This note follows a nanobody (VHH) of 124 residues modelled against a coil-containing protein from an unclassified member of the Zobellviridae; the target chain shown may be one domain of it. Everything here, structures and outcomes alike, is an in silico prediction resting on a model's own confidence in the interface, and nothing has been measured. Residues are numbered sequentially along each chain.

Target sequence: MSTVYILNRTRLIGENLEMHTRSTQAVCTELDIAHREMMERVADEIGRLARKGAREIYTTPLASNGNGIVIHYDDDEGVPMECYYQISTRELISE

Starting design: QVQLQESGGGLVQTGGSLRLSCKASGRTSGILKMAWSRQAPGKQREFVASILWSGGSTYYSGSVKGRFTVSRDNAKETVYLQMNDLKPEDSAVYYCAALVYLISGGDFRLETYWGRGTQVTVSS

This is the structural model for those sequences.
Amino acid sequence: MSTVYILNRTRLIGENLEMHTRSTQAVCTELDIAHREMMERVADEIGRLARKGAREIYTTPLASNGNGIVIHYDDDEGVPMECYYQISTRELISE
Amino acid sequence: QVQLQESGGGLVQTGGSLRLSCKASGRTSGILKMAWSRQAPGKQREFVASILWSGGSTYYSGSVKGRFTVSRDNAKETVYLQMNDLKPEDSAVYYCAALVYLISGGDFRLETYWGRGTQVTVSS
Repeated sequence: MSTVYILNRTRLIGENLEMHTRSTQAVCTELDIAHREMMERVADEIGRLARKGAREIYTTPLASNGNGIVIHYDDDEGVPMECYYQISTRELISE
Repeated sequence: QVQLQESGGGLVQTGGSLRLSCKASGRTSGILKMAWSRQAPGKQREFVASILWSGGSTYYSGSVKGRFTVSRDNAKETVYLQMNDLKPEDSAVYYCAALVYLISGGDFRLETYWGRGTQVTVSS
């Protein structure tokens, strides 16, 4: 059995807490690789948000285990938004 | 699962005050953010206020800013909405919502839970 690490991103849509999109960003064989991928994708997302007019961009940890980051920002109309990155695990079954 | 129970609604005259409470119970360890929304008859549900569970940053819709205050008591797993200078247009059912992270089957995901609502009626 092998453990794989899955980096996911969830973006909230507007002020409605029910609406969000989730996508897989990477599948990694090592946790330290997943952390590096997370940091790179977070940096890229911050750049994208800034180019789209977002302001007051900062990050906080998601959960205490180091496997997640929340990007907080105000959009170009001043609405507070969040984007979530998190690493989950799966067991890879192989023969 | 997270259950949310609102309380504190009622009838109040224009210019009056009410304080709503929302108690969270169940699997509450993953609460990230809580919010208040409201719905008047014949209207769509609208955002009122929100508070981040960590750090306590707040945000208000323009229609209530300066009159309403959201706050939290993490030890009691409760969020409050203090409503001052109430107007007839504030009459609505007020709903509490919680954004919660969950781990299920090795997956991390976000879920939103809603309360049943509490009626606020502001008479002229």

In the starting pose, the binder lies across target strands that include Thr10, His20, Arg22, Tyr84 and Gln86, and reaches nearby loop residues such as Glu15, Leu17, Glu18 and Leu62. From CDR1, Leu32 rests against target Leu62 and Tyr84, Lys33 forms a salt bridge with Glu82, and Ala35 meets Leu17. Tyr59 in CDR2 covers Pro80. CDR3 supplies much of the rest: Leu99 meets Leu12 and Tyr84, Asp107 pairs with Arg22 and Arg90, Phe108 meets Leu62 and Gln86, and Leu110 sits against Thr10 and Tyr84. At the edge, framework Arg45 pairs with Glu18, Phe47 lies on Glu15 and Trp114 lies on Glu18, while Thr112 of CDR3 hydrogen-bonds to the backbone of Leu17.

The first variant, I103V/F108S, alters two CDR3 positions of the starting design. Ile103 has no steady contact with the target; Phe108 lies against Leu62 and Gln86, and its backbone hydrogen-bonds to Arg22. Should I103V/F108S be adopted, the target is predicted to be held more tightly. Ser108 now hydrogen-bonds to Gln86 through both backbone and side chain, and its side chain also reaches the backbone of Ile87. A small polar residue probably suits this strand better than a bulky ring, though the pair was not separated and Val103 still touches nothing steadily. Both changes are carried forward.

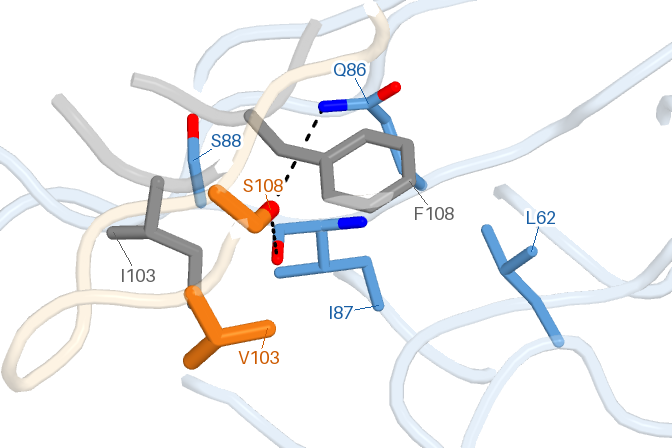
Close-up of I103V/F108S, with the old side chains gray, the new ones orange and target residues Leu62, Gln86, Ile87 and Ser88 blue. These views use one predicted model apiece and draw its polar contacts as dashes; the text follows the consensus of the predictions, so the two can differ.

The next variant is L32I, in CDR1, where Leu32 lies against target Leu62 and Tyr84. Within the binder, the L32I change is predicted to decrease its affinity for the target. Ile32 keeps Leu62 but loses Tyr84. The two side chains are equally greasy, so the likely difference is shape: the branched one appears to fill this spot less well. The running best is unchanged.

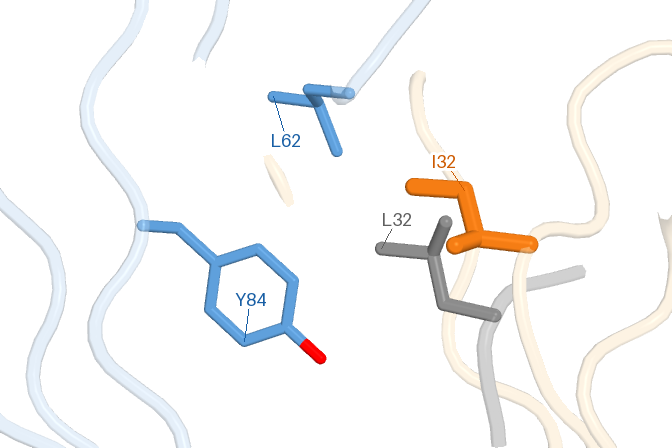
Close-up of L32I beside target residues Leu62 and Tyr84.

A98T/L110T changes two CDR3 residues. Ala98 only grazes target Leu17, while Leu110 lies against Thr10 and Tyr84. For this binder, A98T/L110T is predicted to hinder binding. Thr98 still only grazes Leu17; Thr110 turns to His20, with a hydrogen bond and side-chain contact. The whole pose shifts: Leu52 gains Pro80, Met81 and Glu82, but Leu32 leaves Leu62 and Lys33 loses Glu82. A plausible reason is that threonine is too small and polar to replace leucine's greasy contacts, but A98T is not ruled out as a contributor. Neither change is kept.

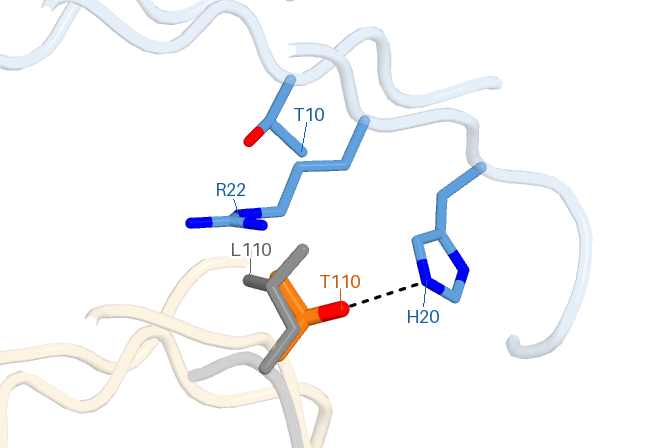
Close-up of L110T, with the earlier binder laid onto the new pose, near target residues Thr10, His20 and Arg22.

L110Y tests the same CDR3 position alone, again replacing the leucine that sits against Thr10 and Tyr84. Should L110Y be adopted, the target is predicted to be held far more weakly. The model finds no reliable placement for this variant, so there are no new contacts to read. Tyrosine is much larger than leucine, and lack of room is a reasonable guess. Leu110 stays.

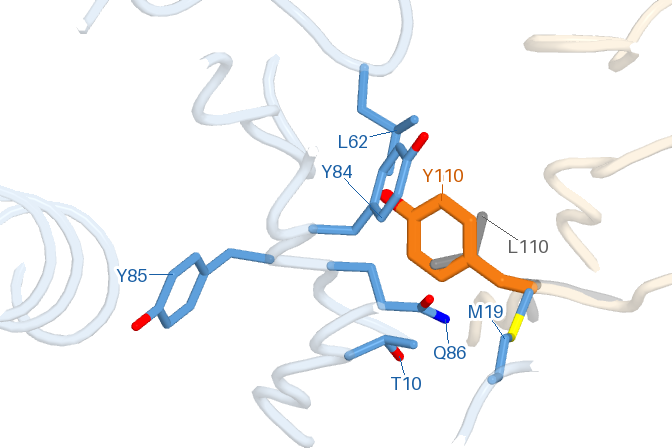
Close-up of L110Y, laid onto the earlier design's pose, near target residues Thr10, Met19, Leu62, Tyr84, Tyr85 and Gln86.

Y59R/L99Y pairs a CDR2 change with one in CDR3. Tyr59 covers target Glu15, Val79 and Pro80; Leu99 lies on Tyr84. Within the binder, the Y59R/L99Y change is predicted to decrease its affinity for the target greatly. Again the model gives no trustworthy pose. Arginine could in principle attract Glu15, but it would give up the aromatic ring over Val79 and Pro80, which may matter more. The pair leaves the blame undivided, and the running best stands.

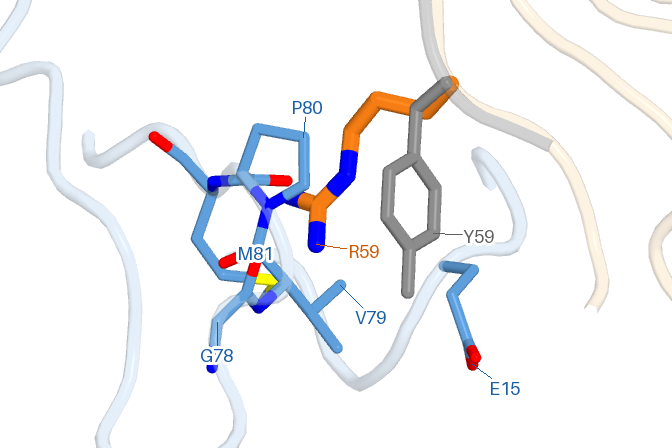
Close-up of Y59R, laid onto the earlier design's pose, near target residues Glu15, Gly78, Val79, Pro80 and Met81.

L32M/G106T returns to CDR1 and adds a CDR3 change. Leu32 touches Leu62 and Tyr84, and Gly106, which has no side chain, hydrogen-bonds to Thr89 through its backbone. For this binder, L32M/G106T is predicted to hinder binding. Met32 keeps both of leucine's contacts, and Thr106 hydrogen-bonds to Thr89 and lies against it, but the backbone-to-backbone bond is gone. That loss may be part of the cost, though the two changes cannot be told apart. Both are dropped.

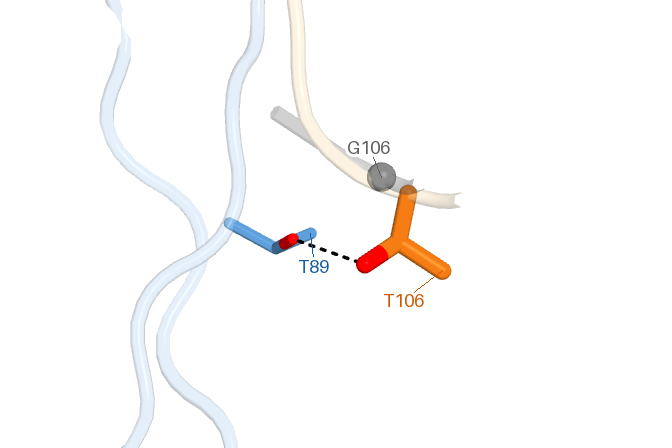
Close-up of G106T beside target residue Thr89.

L32I/K33F changes neighbouring CDR1 residues. Leu32 touches Leu62 and Tyr84; Lys33 lies along Leu17 and forms a salt bridge with Glu82. Should L32I/K33F be adopted, the target is predicted to be held far more weakly. No dependable pose emerges. L32I alone costs less than this, so K33F probably adds to the loss, and phenylalanine has no charge with which to answer Glu82. The running best keeps Leu32 and Lys33.

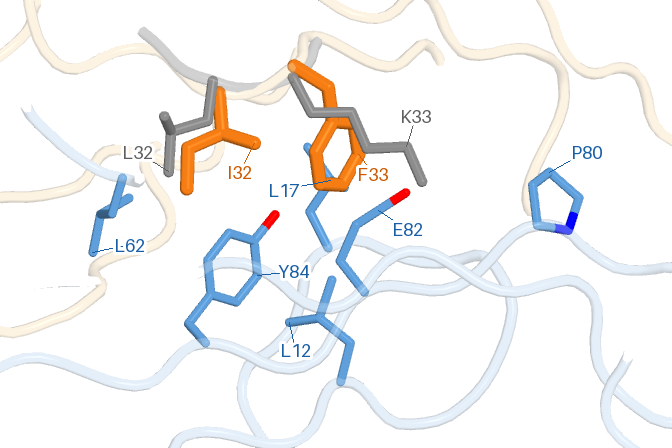
Close-up of L32I/K33F, laid onto the earlier design's pose, near target residues Leu12, Leu17, Leu62, Pro80, Glu82 and Tyr84.

L110W places the largest natural side chain at CDR3 position 110, where leucine meets Thr10 and Tyr84. Within the binder, the L110W change is predicted to decrease its affinity for the target greatly. As with L110Y, the model offers no reliable placement. Size is the likeliest common problem of the two aromatic residues. Leu110 is retained.

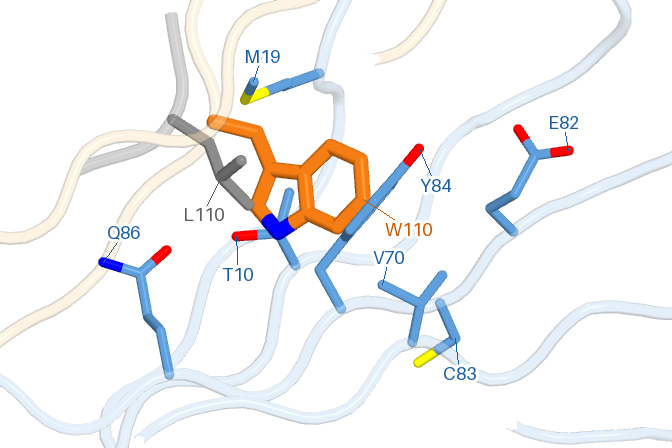
Close-up of L110W, laid onto the earlier design's pose, near target residues Thr10, Met19, Val70, Glu82, Cys83, Tyr84 and Gln86.

G55D adds a negative charge in CDR2, where Gly55 has no steady contact with the target. For this binder, G55D is predicted to help binding. Asp55 comes only lightly near target Tyr58, so the contacts explain little of the gain. Asp55 joins the running best.

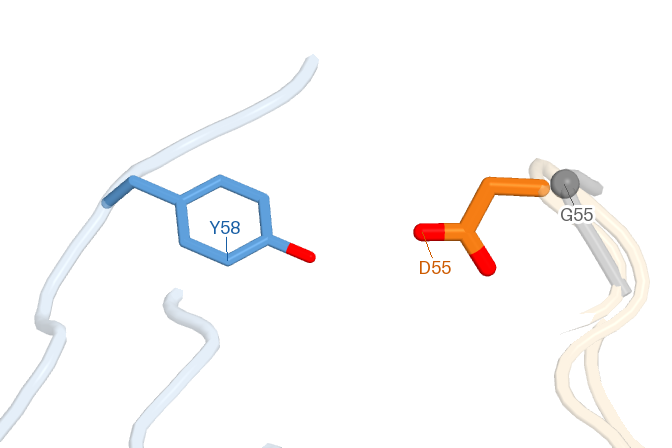
Close-up of G55D beside target residue Tyr58.

L52R exchanges a greasy CDR2 side chain, lying on target His72, for a long charged one. Should L52R be adopted, the target is predicted to be held far more weakly. This happens despite a richer list of contacts: Arg52 hydrogen-bonds to Tyr58 and His72, still lies on His72 and forms a salt bridge with Glu82, while Asp55 gains a hydrogen bond to Tyr58. The contacts do not explain the loss; the cost of stripping water from a charged group is one possibility. Leu52 stays.

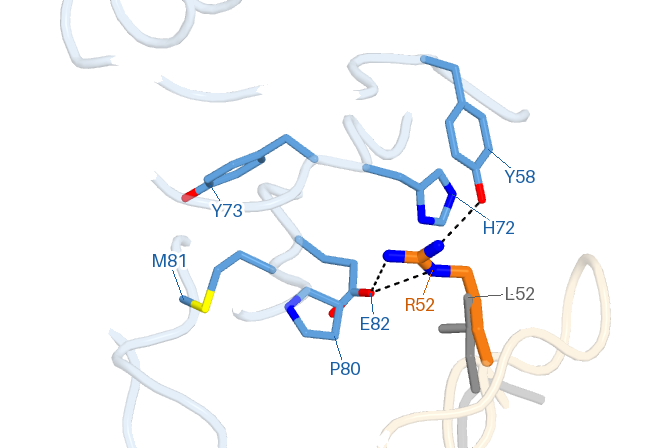
Close-up of L52R near target residues Tyr58, His72, Tyr73, Pro80, Met81 and Glu82.

Y101S/D107Y alters two CDR3 positions. Tyr101 lies against target Leu62 and Ala63, and Asp107 forms a salt bridge with Arg90. Within the binder, the Y101S/D107Y change is predicted to decrease its affinity for the target greatly. Ser101 hydrogen-bonds to Gln86 instead, and Tyr107 lies on Arg90. Ser108 loses its backbone bond to Gln86 and its bond to the backbone of Ile87. Serine is too small to cover Leu62 and Ala63 as tyrosine does, which may explain part of the loss, but the variant does not separate the two changes. Neither is carried forward.

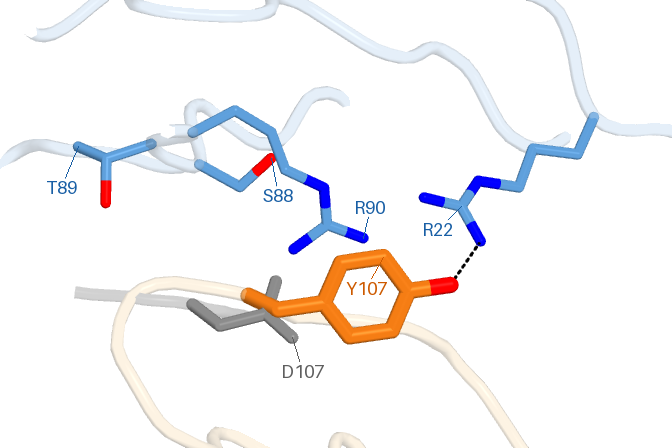
Close-up of D107Y near target residues Arg22, Ser88, Thr89 and Arg90.

L52R/S108G combines the CDR2 arginine with a glycine in CDR3. Leu52 touches His72, and Ser108 hydrogen-bonds to Gln86 and to the backbone of Ile87. For this binder, L52R/S108G is predicted to hinder binding strongly. Arg52 now forms salt bridges with Asp74 and Glu82, hydrogen-bonds to the backbones of Tyr73 and Met81, and lies on Pro80. Gly108 keeps only its backbone bond to Gln86, and Gly106 loses its backbone bonds to Thr89. L52R is already very costly alone, so the effect of S108G remains unknown. The running best does not move.

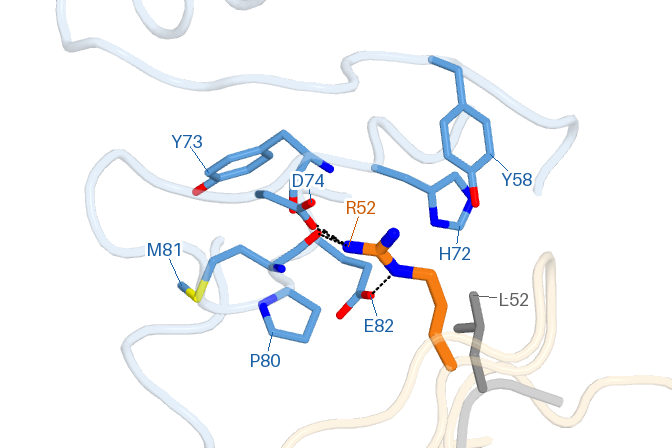
Close-up of L52R, from the variant that also carries S108G, near target residues Tyr58, His72, Tyr73, Asp74, Pro80, Met81 and Glu82.

D107Y/S108F changes adjacent CDR3 residues. Asp107 pairs with Arg90, and Ser108 holds Gln86 and the backbone of Ile87 by hydrogen bonds. Should D107Y/S108F be adopted, the target is predicted to be held far more weakly. Tyr107 hydrogen-bonds to Arg22 and lies on Arg22 and Arg90, but Phe108 only rests on Gln86. Elsewhere, Leu32 leaves Leu62, and the backbone bonds of Gly106 to Thr89 and Leu110 to Arg22 disappear. Phenylalanine's side chain cannot make serine's hydrogen bonds, a likely part of the cost. Asp107 and Ser108 remain for now.

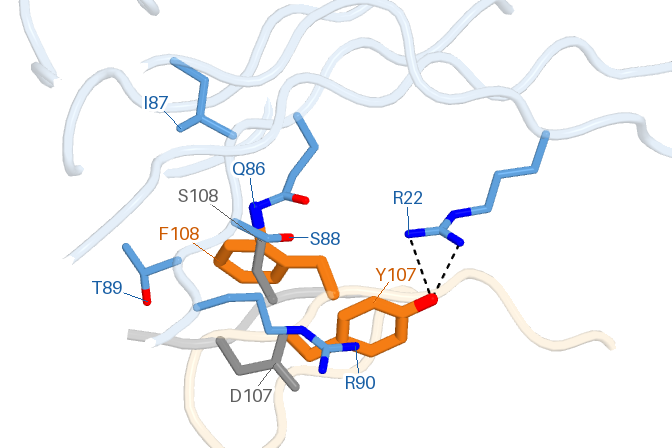
Close-up of D107Y/S108F near target residues Arg22, Gln86, Ile87, Ser88, Thr89 and Arg90.

D107Y is then tried by itself, replacing the CDR3 aspartate that forms a salt bridge with target Arg90. Within the binder, the D107Y change is predicted to increase its affinity for the target. Tyr107 gives up the salt bridge and lies on Arg90; an aromatic ring against a positively charged side chain is a favourable pairing, and may compensate. Tyr101 gains a hydrogen bond to Asn65, and the backbone of Ser108 now bonds to Ser88 rather than Gln86. The heavy losses of the two earlier variants with D107Y therefore point to Y101S and S108F, or to how each combines with it. Tyr107 joins the running best.

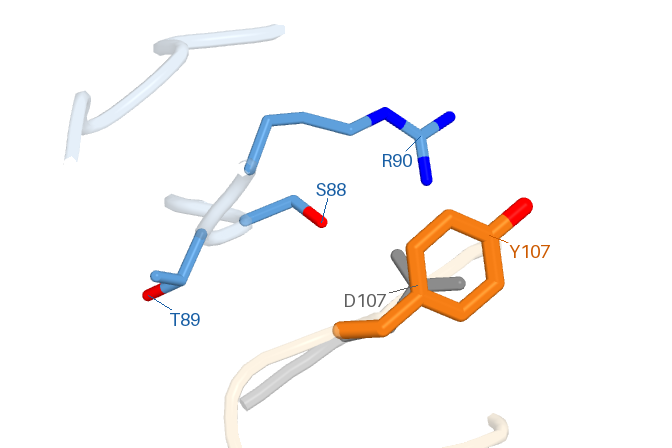
Close-up of D107Y as a single change, near target residues Ser88, Thr89 and Arg90.

G106L gives the CDR3 glycine a greasy side chain. Gly106 bonds backbone to backbone with Thr89. For this binder, G106L is predicted to hinder binding. Leu106 keeps that bond and adds side-chain contact with Thr89, so the contacts listed do not account for the loss. Glycine's unusual flexibility may be what is missed. Gly106 stays.

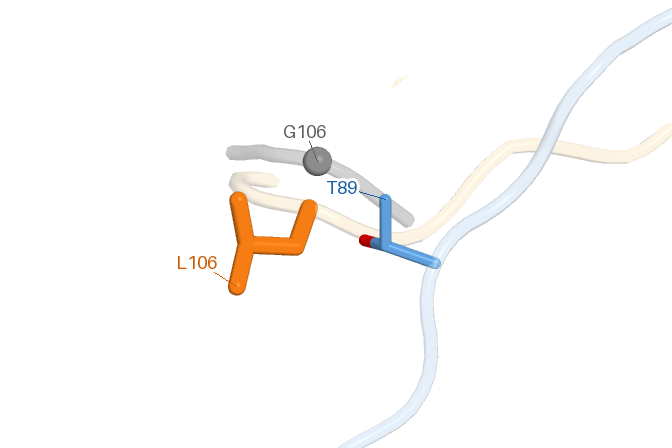
Close-up of G106L beside target residue Thr89.

G106S puts a much smaller, polar side chain at the same place, again next to Thr89. Should G106S be adopted, the target is predicted to be held far more weakly. Ser106 keeps the backbone pairing and touches Thr89, yet Tyr59 loses Glu15 and Tyr101 loses its bond to Asn65. Why serine fares worse than leucine is not clear from the contacts, but lost flexibility would fit both. The glycine is kept.

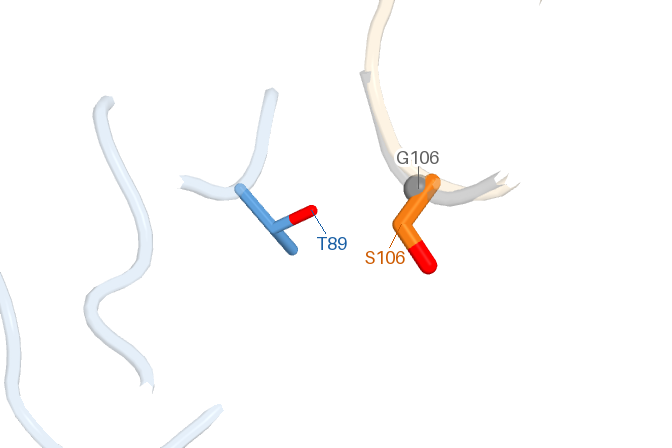
Close-up of G106S beside target residue Thr89.

L52T/V103Y pairs a CDR2 change with one in CDR3. Leu52 lies on target His72 and Glu82, while Val103 only brushes Asn65. Within the binder, the L52T/V103Y change is predicted to decrease its affinity for the target. Thr52 loses His72 and hardly meets Glu82; Tyr103 makes only slight contact with Asn65 and Asn67. Threonine's smaller, more polar side chain probably covers less surface, though V103Y may share the blame. Both are set aside.

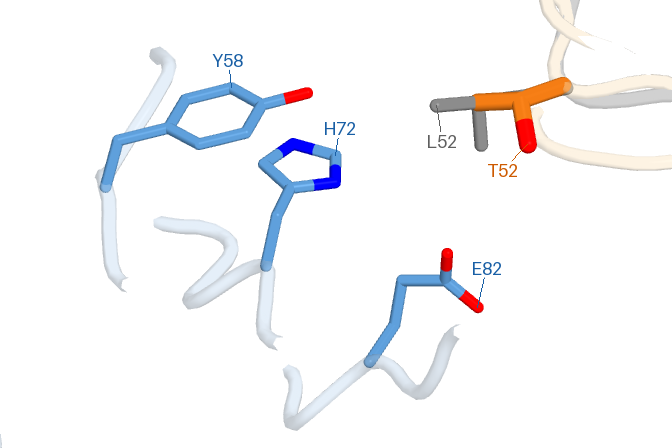
Close-up of L52T near target residues Tyr58, His72 and Glu82.

Y59E/R109N changes one residue in CDR2 and one in CDR3. Tyr59 covers Glu15, Val79 and Pro80; Arg109 only brushes Gln86. For this binder, Y59E/R109N is predicted to hinder binding strongly. Glu59 keeps Pro80 but sits close to Glu15, a like charge that should repel it. Asn109 gains a hydrogen bond to Arg22, and Ala97 and Leu99 pick up Leu17, but Lys33 loses Leu17 and Tyr101 loses Asn65. The repulsion is a likely contributor, not a proven sole cause. The running best holds.

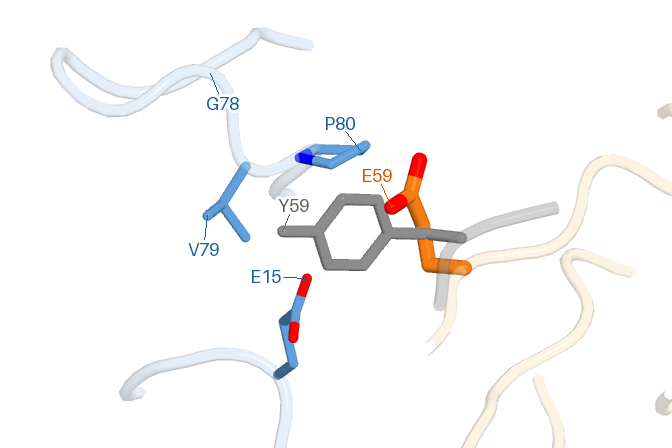
Close-up of Y59E near target residues Glu15, Gly78, Val79 and Pro80.

The overall best design is therefore the start with I103V, F108S, G55D and D107Y, and it is predicted to bind far better than the start.

Final design: QVQLQESGGGLVQTGGSLRLSCKASGRTSGILKMAWSRQAPGKQREFVASILWSDGSTYYSGSVKGRFTVSRDNAKETVYLQMNDLKPEDSAVYYCAALVYLVSGGYSRLETYWGRGTQVTVSS

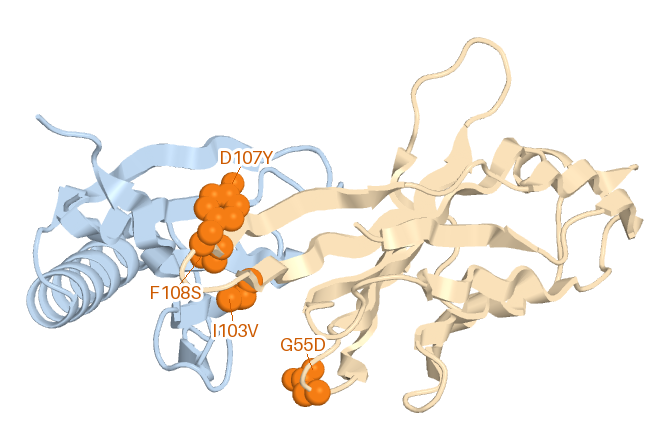
The whole final complex, with the target pale blue, the binder pale orange and the side chains that differ from the start shown as orange spheres.

Taken together, the predictions favor a binder that meets this target with a greasy and aromatic core, edged by a few well-placed polar groups. Position 110 wants leucine against Thr10 and Tyr84: tyrosine and tryptophan both fail badly, and threonine loses in a pair. Position 32 prefers leucine to isoleucine; methionine was tried only alongside another change. Position 52 favors a greasy residue, since arginine loses heavily even while gaining salt bridges. Position 59 appears to want its aromatic ring over Val79 and Pro80, as both charged replacements fail, though each came with a second change.

Lysine at 33 suits Glu82, and its loss is probably costly. Position 106 should stay glycine, since every side chain tried there loses, one of them in a pair. At 107, tyrosine against Arg90 is preferred to aspartate. At 108, small, polar serine looks better than phenylalanine, although that comparison always involved other changes. Tyr101 seems worth keeping for Leu62, Ala63 and Asn65. Aspartate at 55 is favored for reasons the contacts leave open. Arg45, Phe47, Thr112 and Trp114 also touch the target, but were never varied, so their importance is untested.

The main things to avoid are bulky rings at 110, charge at 52, negative charge near Glu15, and judging a change by its number of new contacts: several variants gain contacts and are still predicted to bind worse.